# An antibody Fv against an anti-sigma factor antagonist

The target is an anti-sigma factor antagonist from Amycolatopsis.

Target sequence: MSQPPGSLKLETTWPQDGLAVVVVGGDLDMLTAPRLRGVLDELLARSPKAIVVDLTSVEFLGSAGLAALMRAHEQAGDVRLRIVAPAREVHRAFTVTGLDEVLALYPTREAALTAV

Starting Fv: VH: EVQLQQSGPELVQPGASVKISCKTSGYTITDFAMHWVKQSHGKSLEWIGGILDGLGFTSYKQSFKDKATLTVDKSSSTAYMELNSLTSEDSAVYYCATGGFLYWGQGTLVTVSA VL: DILLTQSPAILSVSPGERVSFSCRASQSLYKRLHWFQQRINGSPRLLIEYASYRLSGIPSRFSGSGSGTDFTLTINSVESEDIADYYCQQLLTKPKTFGSGTKLEIK

All structures and binding changes here are computational predictions, not experimental observations.

## The light chain's first two loops

The first design makes L:K31→R in CDR-L1, where the lysine has no lasting target contact. (H: and L: mark the antibody's heavy and light chains, each numbered sequentially; target residues have no prefix.) Predicted binding is essentially unchanged. Arginine finds no partner either, so the starting design stays.

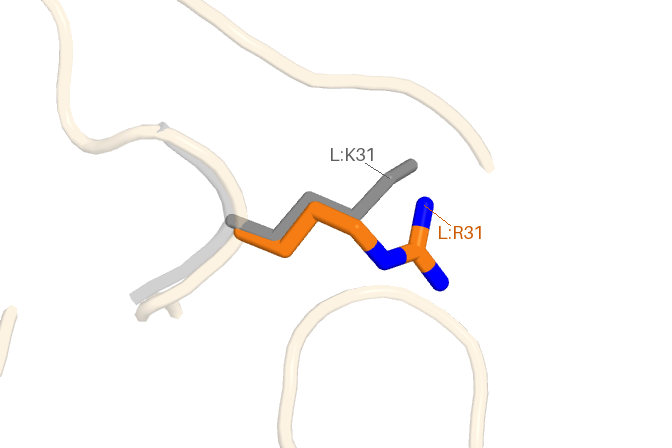
L:K31→R, with no target residue near enough to draw; close-ups show old side chains in gray, new ones in orange and target residues in blue. Only one of the repeated predictions is pictured each time, with dashes for its possible hydrogen bonds; the text goes by what most predictions agree on, which may be fewer bonds.

L:Y50→I replaces a CDR-L2 tyrosine that lies against R88 and H91 and hydrogen-bonds to H91. This design is expected to be a far weaker binder, and its position on the target becomes uncertain. Isoleucine lacks both the ring and the hydroxyl, either of which could matter.

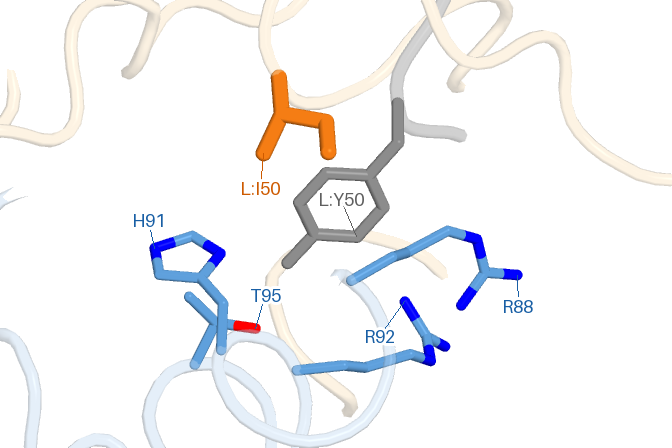
L:Y50→I beside R88, H91, R92 and T95.

## The heavy chain along V96 to V102

H:L52→V shortens a CDR-H2 leucine that only grazes T97, G98, L99 and V102. Predicted binding is stronger, and the mutation is kept. Valine settles against G98 and E101, H:L55 reaches L99, and the backbone hydrogen bond from H:A33 moves from T97 to V96. Although the H:F32–T97 and H:H35–E101 contacts disappear, the smaller side chain may seat the loop better.

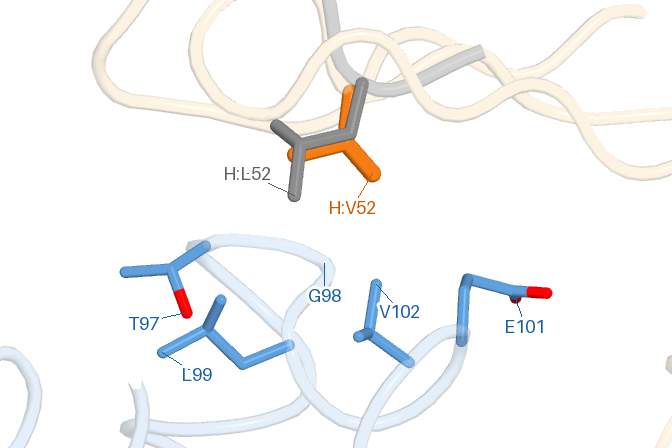
H:L52→V with T97, G98, L99, E101 and V102.

Next, H:A33→G is paired with H:G99→A. The alanine bonds to V96 backbone to backbone, while the glycine brushes R92 and V96. The pair is predicted to boost binding and is carried forward. H:G33 bonds to the backbones of both V96 and T97, H:H35 regains E101, and H:A99 just reaches V96. Glycine may let the backbones approach more closely, but neither mutation is tested alone.

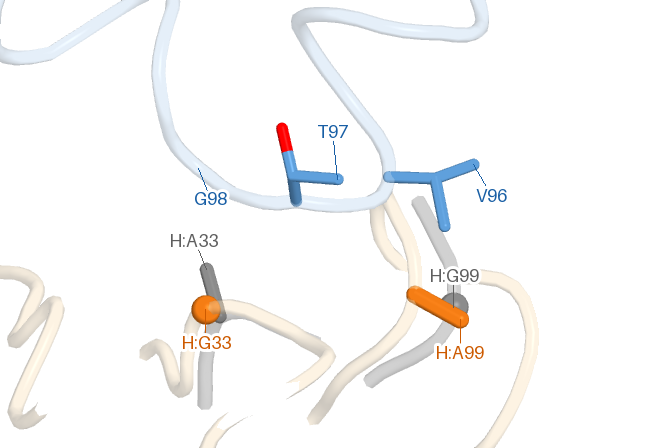
H:A33→G and H:G99→A near V96, T97 and G98.

## Position 32 in each chain

L:R32→K comes with L:L91→P. The arginine hydrogen-bonds to H91 and the A85 backbone, and the leucine lightly touches H91 and T95. Predicted binding is much weaker than for the best design so far. Lysine bonds to the backbones of A85 and P86 and, like proline, touches H91, but the hydrogen bond to H91 is gone. Proline may also distort CDR-L3, and the effects cannot be separated.

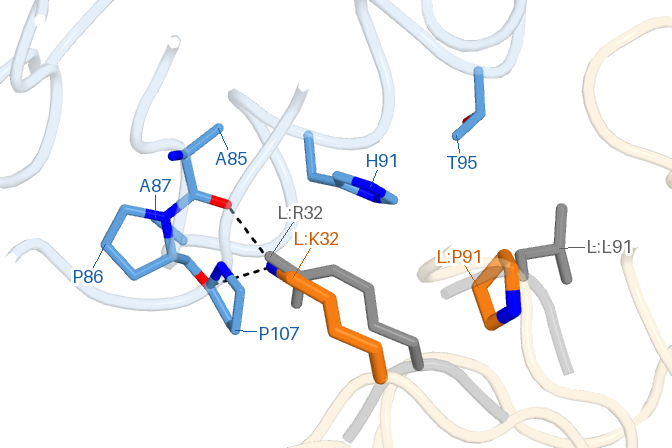
L:R32→K and L:L91→P among A85, P86, H91, T95 and P107.

H:F32→I and H:L55→S alter residues that rest against V96 and against M70 and L99, respectively. The design is predicted to bind more weakly and is dropped. Neither replacement holds a target contact, and H:G33 loses its bond to V96. New contacts from H:A99 and H:G100 apparently cannot make up for the lost hydrophobic packing.

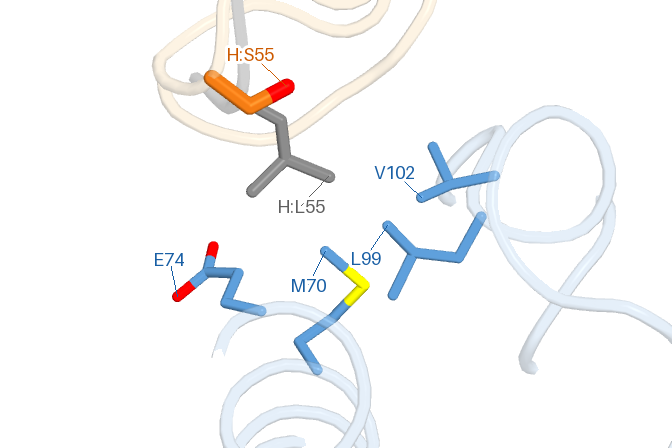
H:L55→S near M70, E74, L99 and V102.

L:R32→W returns to the arginine that bonds to A85 and H91. The result is expected to be a stronger binder and becomes the best design so far. Tryptophan gives up those hydrogen bonds but spreads across H91, L105, Y106 and P107, while L:Y30 picks up P86. Covering this patch with a broad ring seems to be worth more than the polar bonds.

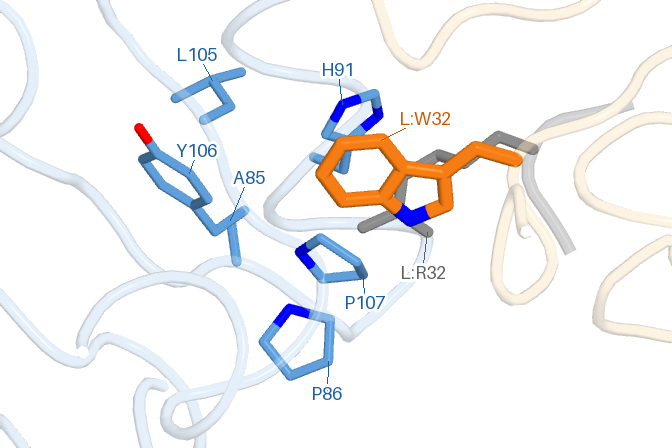
L:R32→W with A85, P86, H91, L105, Y106 and P107.

L:W32→Q now replaces that ring, and H:F32→L replaces the phenylalanine on V96. Together they are predicted to diminish binding, so both aromatic residues stay. Glutamine restores the arginine's hydrogen bonds but leaves L105, Y106 and P107. Leucine shifts to T97, and the H:G33–V96 and H:L55–L99 contacts are lost. Losing the tryptophan's coverage is a plausible cause, though the heavy chain may contribute.

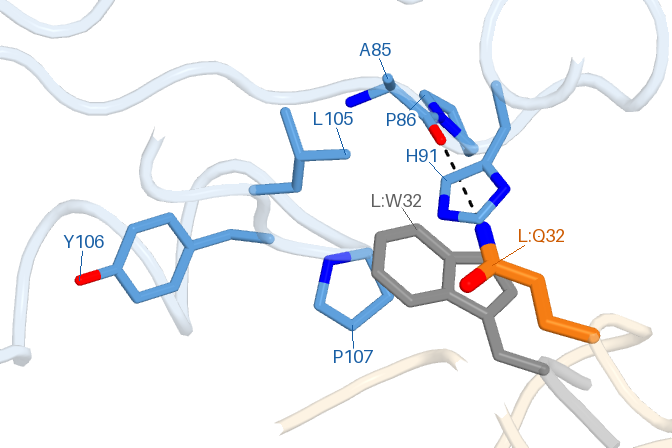
L:W32→Q with A85, P86, H91, L105, Y106 and P107.

## Around R88, V96 and E101

L:Y53→H changes a tyrosine that lies along R88 and hydrogen-bonds to it. Predicted binding hardly moves, and tyrosine is retained. Histidine makes both interactions too, suggesting that a smaller polar ring suffices.

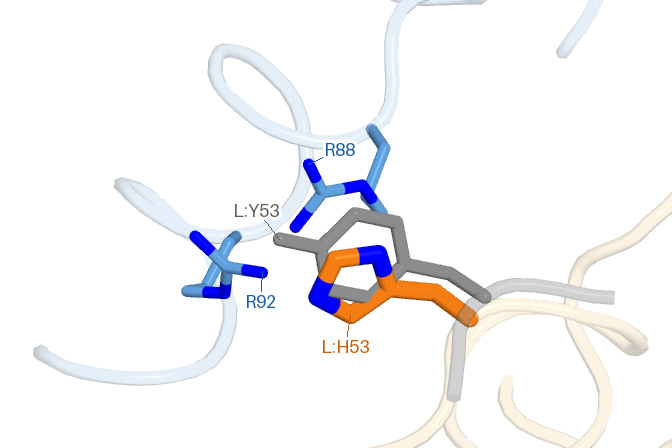
L:Y53→H beside R88 and R92.

The next design combines H:G33→Y, L:E49→Y and L:Y53→G. The glycine bonds to the V96 and T97 backbones, the framework glutamate forms salt bridges with R88 and R92, and the tyrosine holds R88. It is predicted to bind far more weakly than the best design so far. H:Y33 trades its backbone bonds for G98 and E101, L:Y49 touches R92 and bonds to E89, and L:G53 contacts nothing. Losing charge pairing and backbone pairing together probably outweighs the gains, which include a salt bridge from L:K94 to E101.

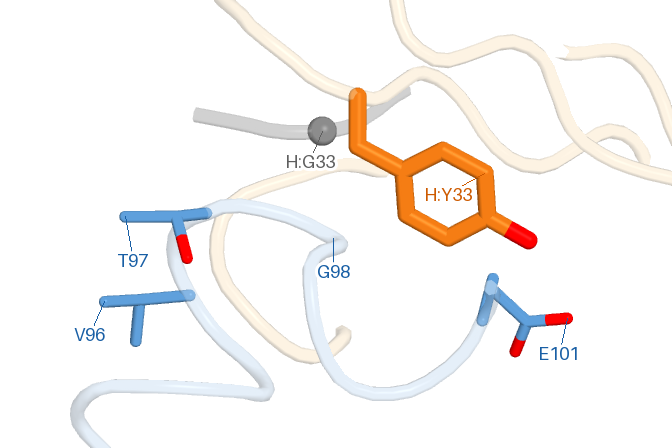
H:G33→Y with V96, T97, G98 and E101.

H:F32→Y adds a hydroxyl to the ring resting on V96. The design is comparable by the score, and phenylalanine stays. Tyrosine keeps the same contact, with no evident target partner for its hydroxyl.

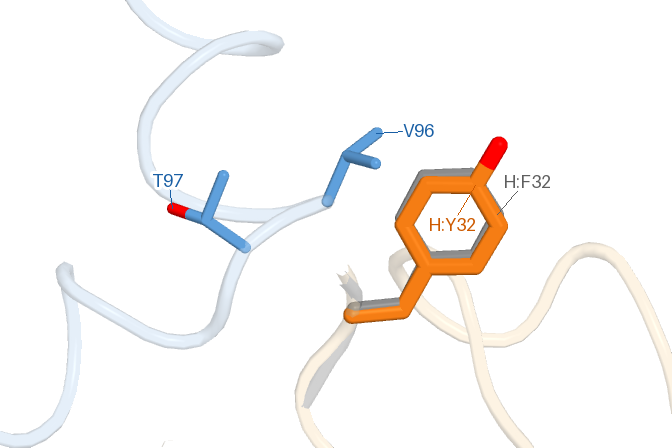
H:F32→Y near V96 and T97.

L:K94→R changes a CDR-L3 lysine that lies against E101 and bonds to its backbone. Predicted binding is similar, so the mutation is not adopted here. Arginine does the same job, and a new contact between H:W47 and E101 brings no clear benefit.

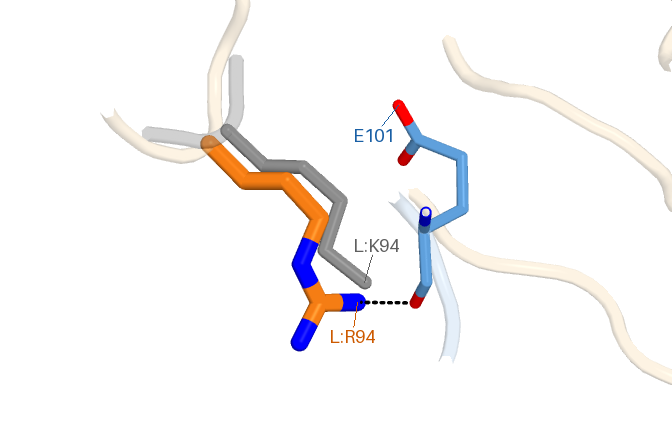
L:K94→R beside E101.

L:Y50→F removes the hydroxyl from a tyrosine that now touches R88, H91 and R92 and hydrogen-bonds to H91 and the R92 backbone. This design is expected to be a weaker binder and is set aside. The ring still meets R88 and H91, but the hydrogen bonds vanish, as does the L:Y30–P86 contact. Given the larger predicted loss with isoleucine, both ring and hydroxyl appear to contribute.

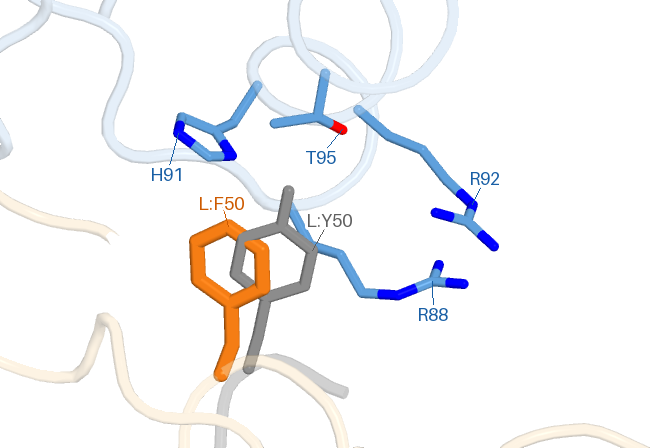
L:Y50→F beside R88, H91, R92 and T95.

H:T30→S, at a position without lasting target contact, accompanies a repeat of L:Y53→H at the tyrosine holding R88. Predicted binding stays level, and neither is kept. Serine remains unengaged and histidine again holds R88; H:L55 slips off L99 at no apparent cost.

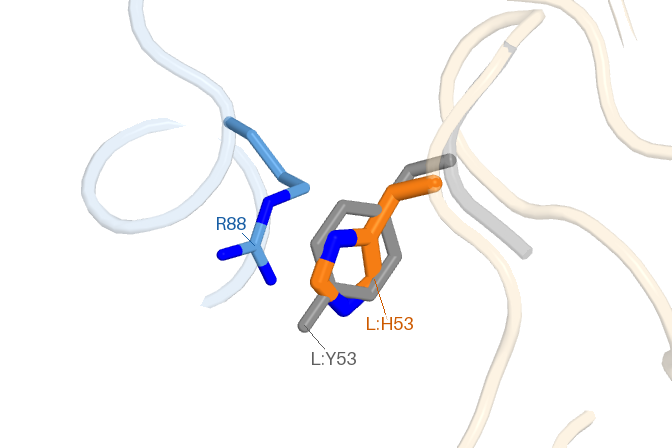
L:Y53→H beside R88.

## The third loops and their neighbours

H:L55→I, L:L92→Y and L:K94→R are made together, at residues that touch M70 and L99, P107, and E101, respectively. The combination is predicted to bind more tightly, and all three are carried forward. Tyrosine stays on P107 and arginine on E101, while isoleucine only skims M70, L99 and V102. L:L91 gains T95, and H:W47 replaces H:H35 against E101. Since L:K94→R alone was neutral, the gain probably involves the other mutations, perhaps through the ring against P107, but the contacts do not settle this.

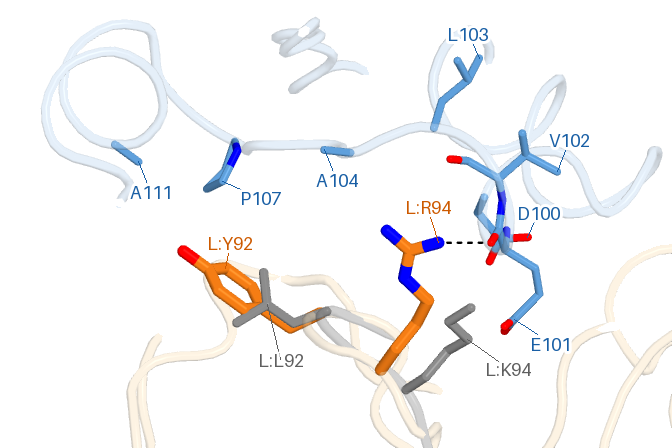
L:K94→R and L:L92→Y near D100, E101, V102, A104 and P107.

H:A99→K lengthens a CDR-H3 residue that only brushes V96. There is little change in predicted binding, and alanine stays. Lysine likewise just reaches V96 and finds no salt bridge, while H:G33 loses its bond to V96.

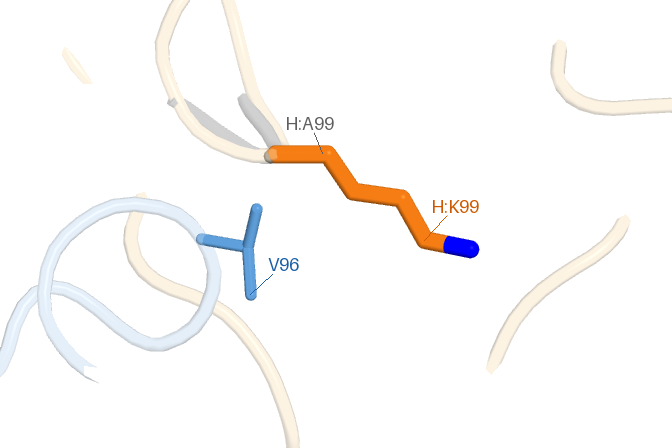
H:A99→K near V96.

H:F32→L, at the ring on V96, is now paired with L:K96→R, at a lysine forming salt bridges with D100 and E101. The design is on a par by the score and is not adopted. Arginine keeps those bridges and adds a bond to the D100 backbone, and leucine moves to T97. Gains by H:H35 and H:A99 may offset the lost H:G33–V96, H:S59–E101 and L:E49–R88 interactions. This tolerance of leucine also points toward L:W32→Q as the cause of the earlier predicted loss.

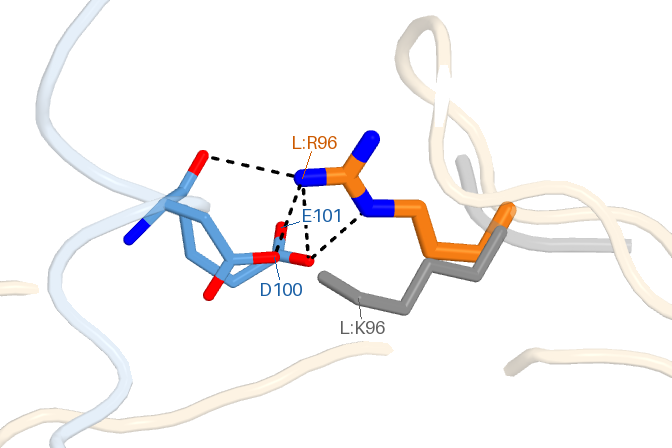
L:K96→R beside D100 and E101.

H:G33→A and H:F57→Y change the glycine paired with V96 and T97 and the ring lying on E101 and V102. Predicted binding is about the same, and neither is kept. Tyrosine preserves the ring's contacts, while alanine bonds only to V96. Glycine therefore seems dispensable in this setting, which cautions against crediting it alone for the earlier gain.

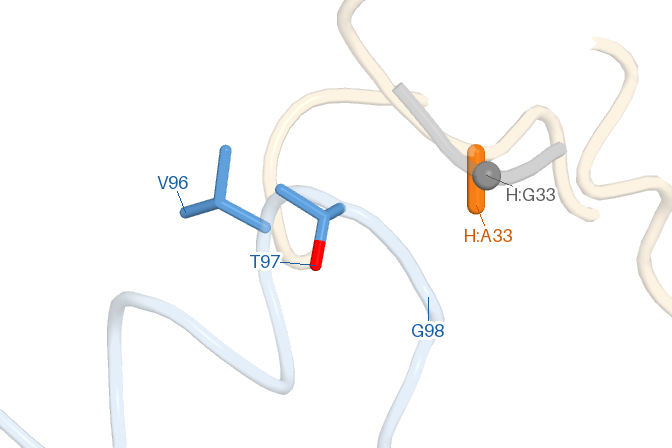
H:G33→A near V96, T97 and G98.

## What the target asks of a binder

The best design overall carries H:A33→G, H:L52→V, H:L55→I, H:G99→A, L:R32→W, L:L92→Y and L:K94→R. It is predicted to bind far more tightly than the starting Fv, and its interface is modelled with confidence.

Final Fv: VH: EVQLQQSGPELVQPGASVKISCKTSGYTITDFGMHWVKQSHGKSLEWIGGIVDGIGFTSYKQSFKDKATLTVDKSSSTAYMELNSLTSEDSAVYYCATAGFLYWGQGTLVTVSA VL: DILLTQSPAILSVSPGERVSFSCRASQSLYKWLHWFQQRINGSPRLLIEYASYRLSGIPSRFSGSGSGTDFTLTINSVESEDIADYYCQQLYTRPKTFGSGTKLEIK

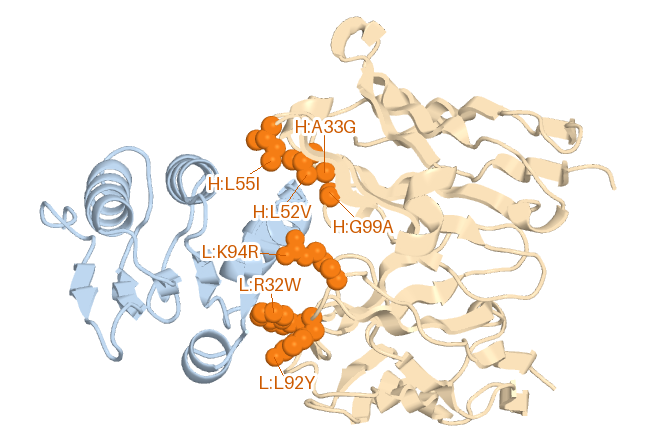
The final complex, with the target in pale blue, the binder in pale orange and side chains that differ from the start as orange spheres.

On the light chain, the predictions favor tryptophan at L:32 to cover H91 and L105 to P107, and tyrosine at L:50 for both packing and hydrogen bonding around R88, H91 and R92. Tyrosine or histidine serves at L:53. The favored designs also match the target's charges, with L:E49 facing R88 and R92, and lysine or arginine at L:94 and L:96 facing the D100–E101 region.

On the heavy chain, they favor valine over leucine at H:52 beside G98, and a small residue at H:33 whose backbone can pair with the target around V96. They retain a ring or leucine at H:32, an aliphatic side chain at H:55, and a ring at H:57 over E101 and V102.

Above all, the predictions argue against removing the ring or hydroxyl of L:Y50. They also disfavor, though only from combined mutations, lysine or glutamine at L:32, proline at L:91, stripping the hydrophobic contacts of H:32 and H:55, and placing bulk at H:33 while removing the partners of R88.